Side-chain swaps in a nanobody against an ABM domain-containing protein

The target is an ABM domain-containing protein with this sequence: MAVKAYLEITMQIPAENRKAAAKVYSDYRKPFLETIPGAESKALLVRDEDVQVLHGFDSIEHAEDYLKSEMFTKHVFPCLKPTWTADPEVRIFSVVG

The starting nanobody, numbered sequentially along its chain, is: EVQLVESGGGLVQPGGSLRLSCAASGFKLFINMISWVRQAPGKGLEWIGRILLVDDTKYNPSLESLVTISRDNSKNTLYLQMNSLRAEDTATYYCARASSLFTGDLGGFDYWGQGTTVTVSS

Backbone model:
Amino acid sequence: MAVKAYLEITMQIPAENRKAAAKVYSDYRKPFLETIPGAESKALLVRDEDVQVLHGFDSIEHAEDYLKSEMFTKHVFPCLKPTWTADPEVRIFSVVG
Amino acid sequence: EVQLVESGGGLVQPGGSLRLSCAASGFKLFINMISWVRQAPGKGLEWIGRILLVDDTKYNPSLESLVTISRDNSKNTLYLQMNSLRAEDTATYYCARASSLFTGDLGGFDYWGQGTTVTVSS
Repeated sequence: MAVKAYLEITMQIPAENRKAAAKVYSDYRKPFLETIPGAESKALLVRDEDVQVLHGFDSIEHAEDYLKSEMFTKHVFPCLKPTWTADPEVRIFSVVG
Repeated sequence: EVQLVESGGGLVQPGGSLRLSCAASGFKLFINMISWVRQAPGKGLEWIGRILLVDDTKYNPSLESLVTISRDNSKNTLYLQMNSLRAEDTATYYCARASSLFTGDLGGFDYWGQGTTVTVSS
């Protein structure tokens, strides 16, 4: 399936919390790809300043549905929240072209 | 065509309660960080609190016992419930959307409503 939307969740995660955050990503990557409707890809992007999880979906609607899902609301978000020092930045983009 | 429109302000007696609304259009509230901010006459802006994903809320500690922020995603509307109101709560109340580049800072908001005025007076 082609990716038609990206969900970007960008987080300020200090060095001492990077391993814990990476573990949350790795624990949920396969369940995300296998069970979340419209999920096409998932990547963990890292730089000195921040960390981003880049999610590919087949539609904007499915990206929005994920943010309401039990996986995100009851597991991913609560496990990530202790690792960050500022509120995350959340953006959804349509793929054009 | 991003818009935020506050409503529900008015005259209320000390000790009273009031619920303000912020109707959003042109974007979805639930994926954005939205704050309530107020400005008393002749004073600077005061951050009240914000709501985030998963209905995660955070409040100005000095106001935490007086206010509750909630959101109705089906109506794309944000609410501010205020209780036990005092004369010092007289202010214009705004909702504001955090810029995608900033979080939690009064200088980090890219869209503001026109505000709704609350007057607490006997």

Nothing here is measured in the laboratory: the structures and the effects on binding are all computed predictions.

The first step, F30R + L52T in the nanobody's CDR1 and CDR2, scores far below the starting design, which remains the parent. In the parent, F30 rests against target E64, L67 and K68, and L52 against target D87 and P88. The variant has no reliable pose. Making two hydrophobic contacts polar is a likely cost, but the swaps cannot be judged separately.

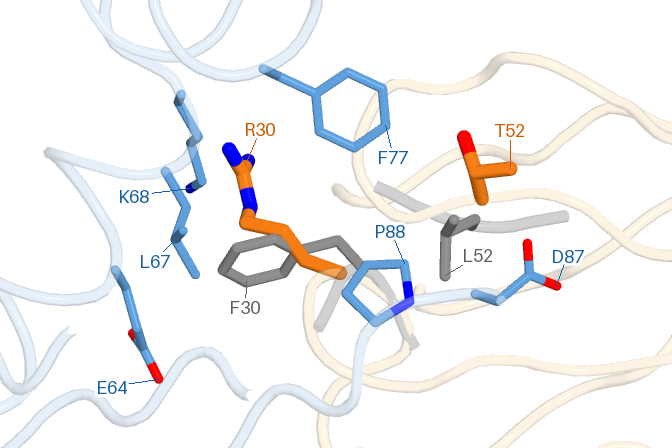
F30R + L52T is laid onto the parent's pose near target E64, L67, K68, D87 and P88, with old side chains gray, new ones orange and target residues blue. The close-ups each come from a single predicted structure, whose polar contacts are dashed; the text follows the consensus of the predictions, so the two can differ.

R50T, in CDR2, is expected to reduce affinity sharply and is dropped. The parent's arginine forms a salt bridge with target D87, which a short, neutral threonine cannot replace. The variant cannot be placed with confidence, suggesting that this charge pair helps anchor the nanobody.

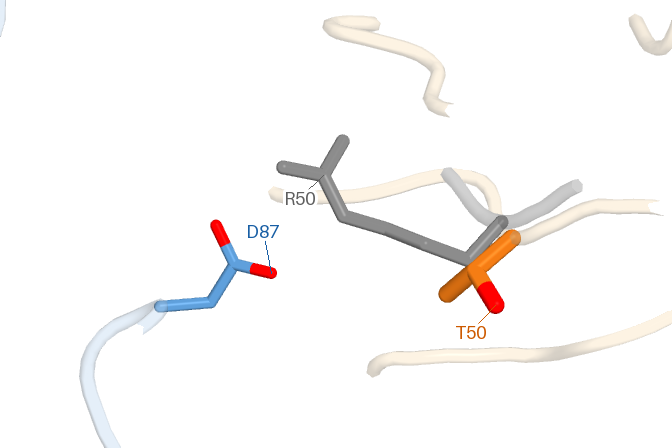
R50T is shown beside target D87.

M33K + D56E scores level with the parent, which is kept. In CDR1, K33 retains methionine's contact with target D87 and adds a salt bridge to it. In CDR2, E56 lies against target F77 and pairs with target K81, just as aspartate does. An extra salt bridge need not bring a net gain.

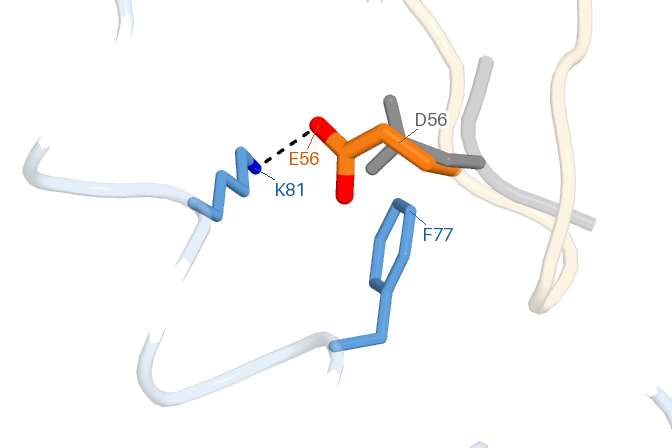
D56E is shown with target F77 and K81.

With F30I + L53I + S100Y, one swap in each CDR, the design scores below the parent and is set aside. I30 keeps target K68 but loses E64 and L67, while I53 keeps target F72, F77 and V90 but also loses L67. Y100 gains closer contact with target E89. Isoleucine branches near the backbone and may cover target L67 poorly from either position.

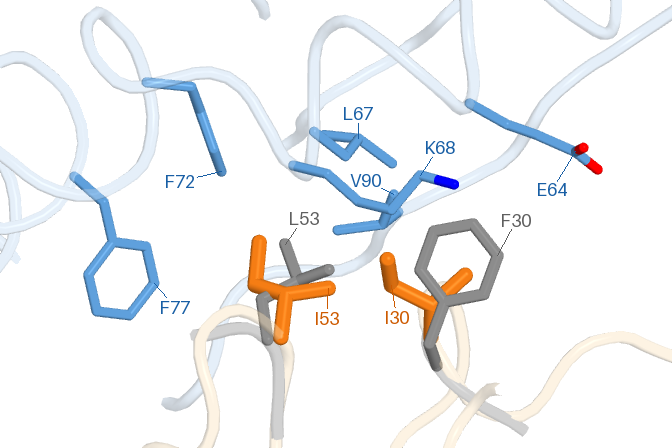
F30I + L53I is shown among target E64, L67, K68, F72, F77 and V90.

R50Y + L53I + V54D, all in CDR2, scores far below the parent and is discarded. No dependable pose emerges. The variant gives up the arginine that pairs with target D87 and puts an acid where valine meets target F72, T73 and F77. Either could be costly, since burying a charge among aromatic rings is generally unfavorable.

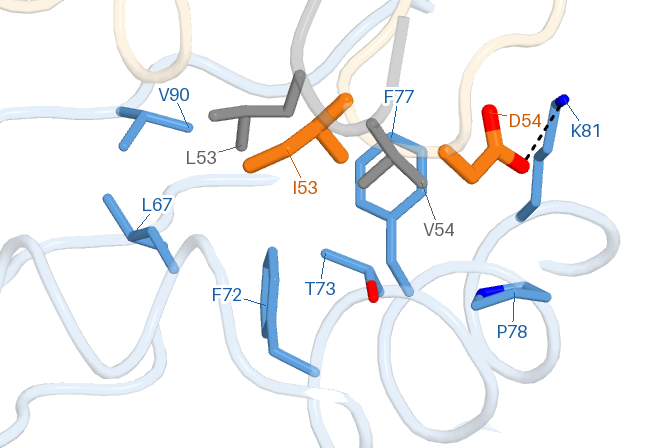
L53I + V54D is shown near target L67, F72, T73, F77 and V90.

L52A + V54A + T103S is expected to enhance affinity and becomes the parent. A52 gives up leucine's contacts with target D87 and P88, and A54 keeps target T73 and F77 but loses F72. CDR3 position 103 has no lasting contact before or after. Nanobody D56 also ends up near the like-charged target D87. These contacts do not explain the gain, though smaller side chains may let CDR2 settle more easily.

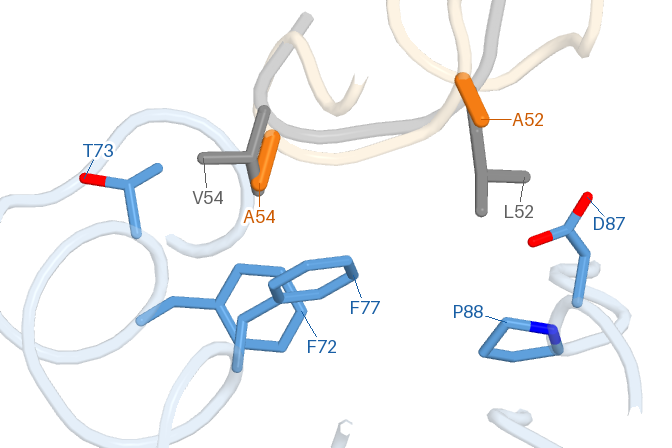
L52A + V54A is shown with target F72, T73, F77, D87 and P88.

Reversing a CDR2 charge with D56K is expected to reduce affinity greatly, so aspartate stays. Although D56 sits near target D87, it also touches target F77 and forms a salt bridge with target K81. The variant's pose is uncertain, but lysine would plausibly turn that attraction into repulsion.

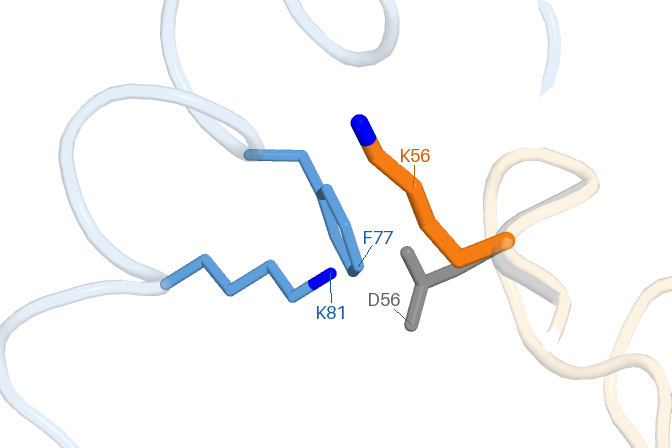
D56K is laid onto the parent's pose beside target F77 and K81.

A54Y scores far below the parent and is not kept. The alanine fits against target T73 and F77, whereas the tyrosine variant yields no trustworthy pose. A large ring probably needs more room than this helical surface leaves for CDR2.

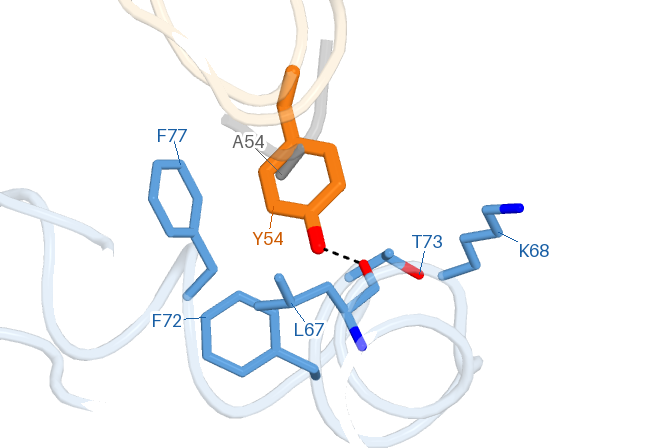
A54Y is shown near target L67, K68, F72, T73 and F77.

In CDR3, S99R + L101G scores above the parent, and both swaps are carried forward. Neither serine nor arginine at 99 holds a steady contact with the target. L101 has none either, and G101 only grazes target E89. The contacts leave the gain unexplained, although a change in loop shape is possible.

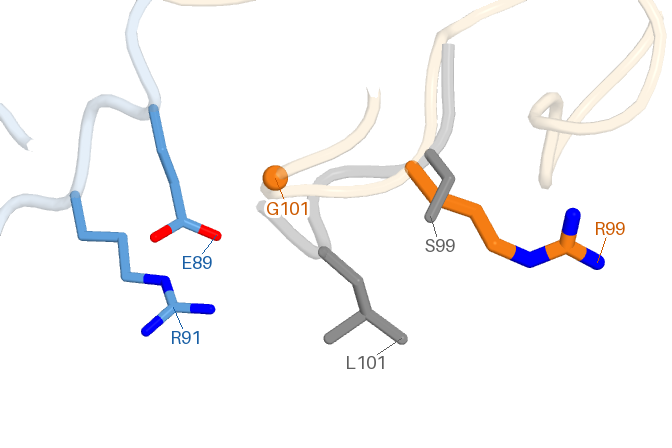
S99R + L101G is shown with target E89 and R91.

A54V + S100G + F109M leaves predicted affinity about unchanged, and the parent stands. V54 regains target F72 alongside T73 and F77. In CDR3, G100 loses serine's hydrogen bonds to target E89 and R91, while position 109 makes no stable contact in either form. A gain and a loss may cancel, or each may matter little.

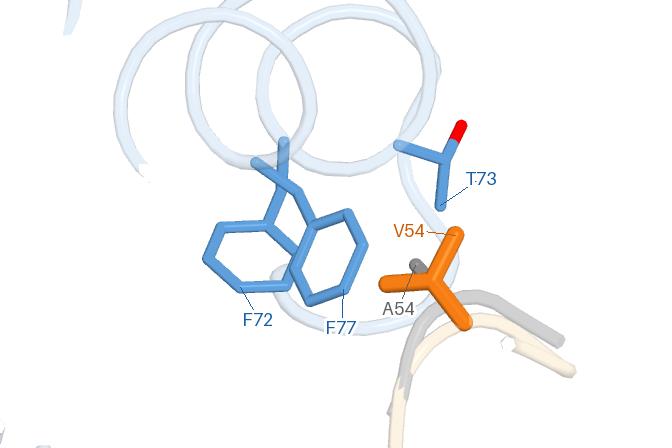
A54V is shown against target F72, T73 and F77.

The pair D56E + S100N is expected to reduce affinity and is left behind. E56 keeps the contacts with target F77 and K81 and remains near target D87. N100 trades serine's hydrogen bonds for glancing contact with target E89, V90 and R91. That loss is the visible difference, but both G100 and E56 are tolerated in other combinations, so the cause is unclear.

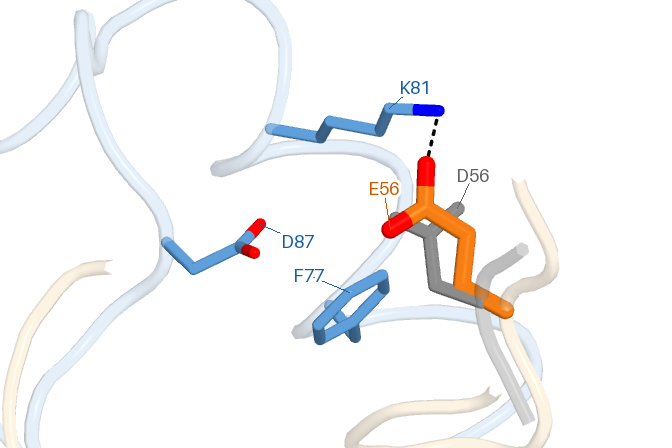
D56E is shown with target F77, K81 and D87.

M33I, in CDR1, scores above the parent and takes its place. Both side chains lie against target D87, but nearby nanobody I31 shifts its contact from target L67 to V90. The stiffer, branched isoleucine may help by adjusting how the loop sits, which shows why a swap's neighbors are worth inspecting.

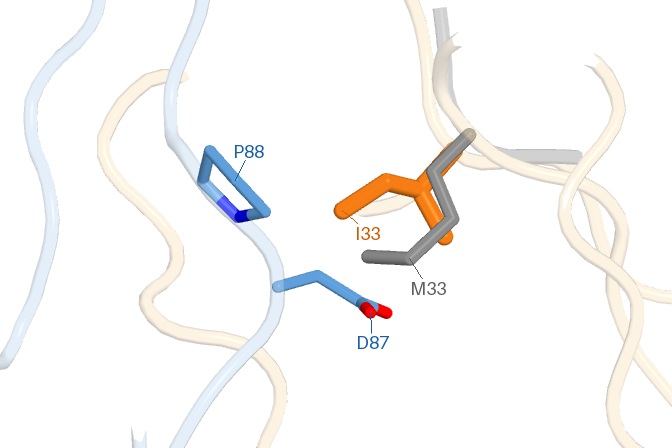
M33I is shown beside target D87 and P88.

For L53P, the prediction is a large reduction in affinity, so leucine is retained. From CDR2, L53 reaches a hydrophobic cluster of target L67, F72, F77 and V90, whereas proline merely brushes F77 and V90. Nanobody I31 regains target L67, apparently without making up the loss. Proline probably leaves the cluster unfilled and may also distort the loop.

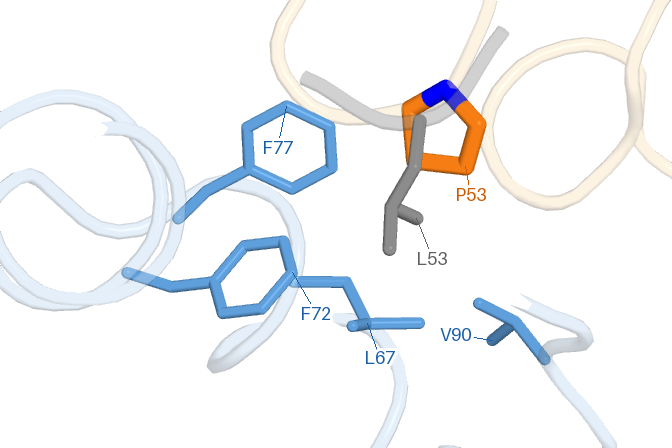
L53P is shown among target L67, F72, F77 and V90.

I31P + A54F + G104M, spread over the three CDRs, scores far below the parent and is rejected. In the parent, I31 contacts target V90, A54 meets target T73 and F77, and G104 skims target A86. The variant has no credible pose. Crowding at 54 would agree with the tyrosine result, though the other swaps may contribute.

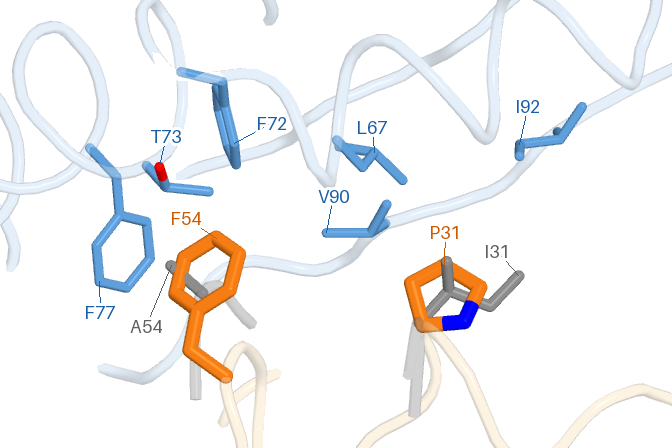
I31P + A54F is shown near target L67, F72, T73, F77, V90 and I92.

G101P scores about the same as the parent and is not adopted. Glycine lightly touches target E89 and R91, while proline sits against target D87, P88 and E89. Its CDR3 neighbor F102 also gains target Q12 and E89. Broader contact from this loop thus brings no evident benefit.

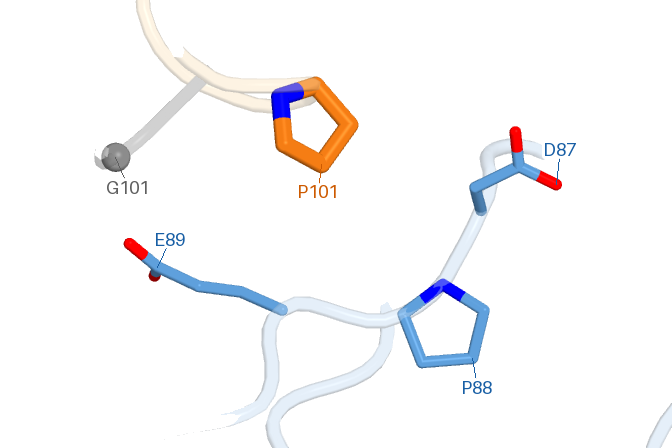
G101P is shown by target D87, P88 and E89, with the parent laid onto the new pose.

F30L, in CDR1, is expected to enhance affinity and joins the parent. Leucine keeps phenylalanine's contacts with target E64, L67 and K68. Elsewhere, nanobody L53 gains target P88, and nanobody K28 loses its packing against target E64 but keeps the salt bridge. Leucine may fit this helix more neatly than a ring while preserving the reach that isoleucine seems to lack.

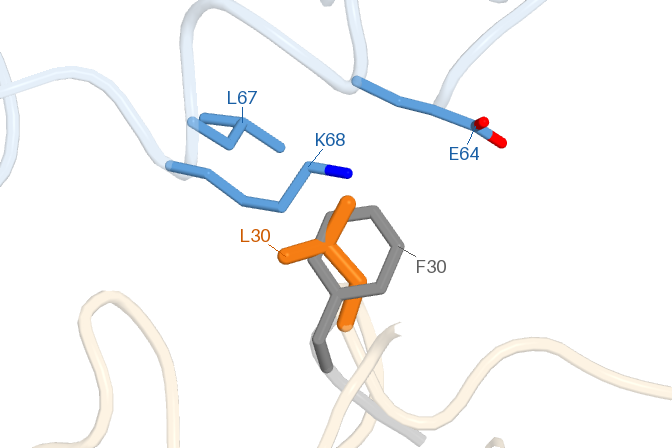
F30L is shown against target E64, L67 and K68.

S100G alone makes no clear difference to predicted affinity, so serine stays. In this parent, S100 has only a faint contact with target E89, and glycine has no persistent one. The side chain appears to contribute little here.

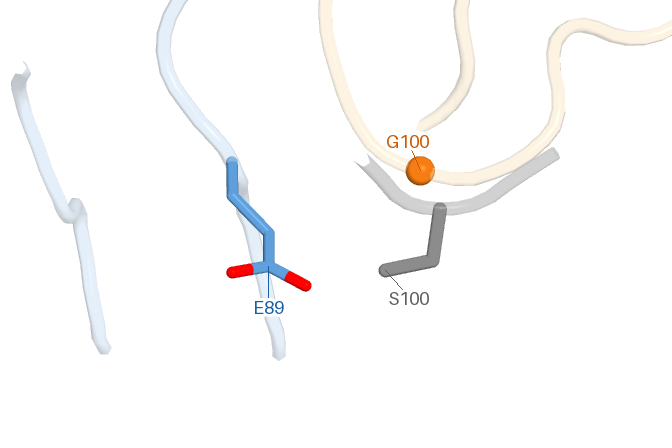
S100G is shown beside target E89.

The best design carries F30L + M33I + L52A + V54A + S99R + L101G + T103S and scores far above the start, with a confidently modelled interface. Its sequence is: EVQLVESGGGLVQPGGSLRLSCAASGFKLLINIISWVRQAPGKGLEWIGRIALADDTKYNPSLESLVTISRDNSKNTLYLQMNSLRAEDTATYYCARARSGFSGDLGGFDYWGQGTTVTVSS

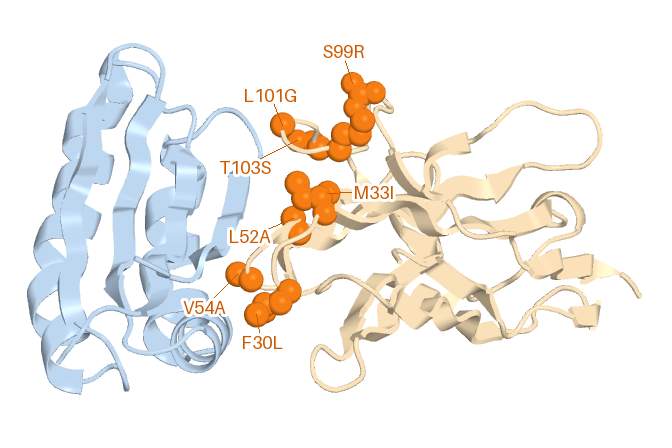
The whole final complex is shown with the target pale blue, the nanobody pale orange and the side chains that differ from the start as orange spheres.

Against this target, the predictions favor an interface carried by CDR1 and CDR2. Leucine at 53 fills the hydrophobic patch of target L67, F72, F77, P88 and V90, and leucine at 30 covers target E64, L67 and K68. Isoleucine is favored at 33, against target D87, with nanobody I31 on target V90. Position 54 suits a small side chain, alanine or valine, against target T73 and F77. Charge pairs surround this core: nanobody R50 with target D87, nanobody D56 with target K81, and the untested nanobody K28 with target E64.

The predictions argue against removing the positive charge at 50, reversing the charge at 56, or placing proline at 53 or an aromatic ring at 54. Charges at 30 and 54 and isoleucine at 30 and 53 also look unfavorable, though only combined swaps test them. Likewise, A52, R99, G101 and S103 are favored only as parts of groups. Adding CDR3 contacts does not by itself raise predicted affinity.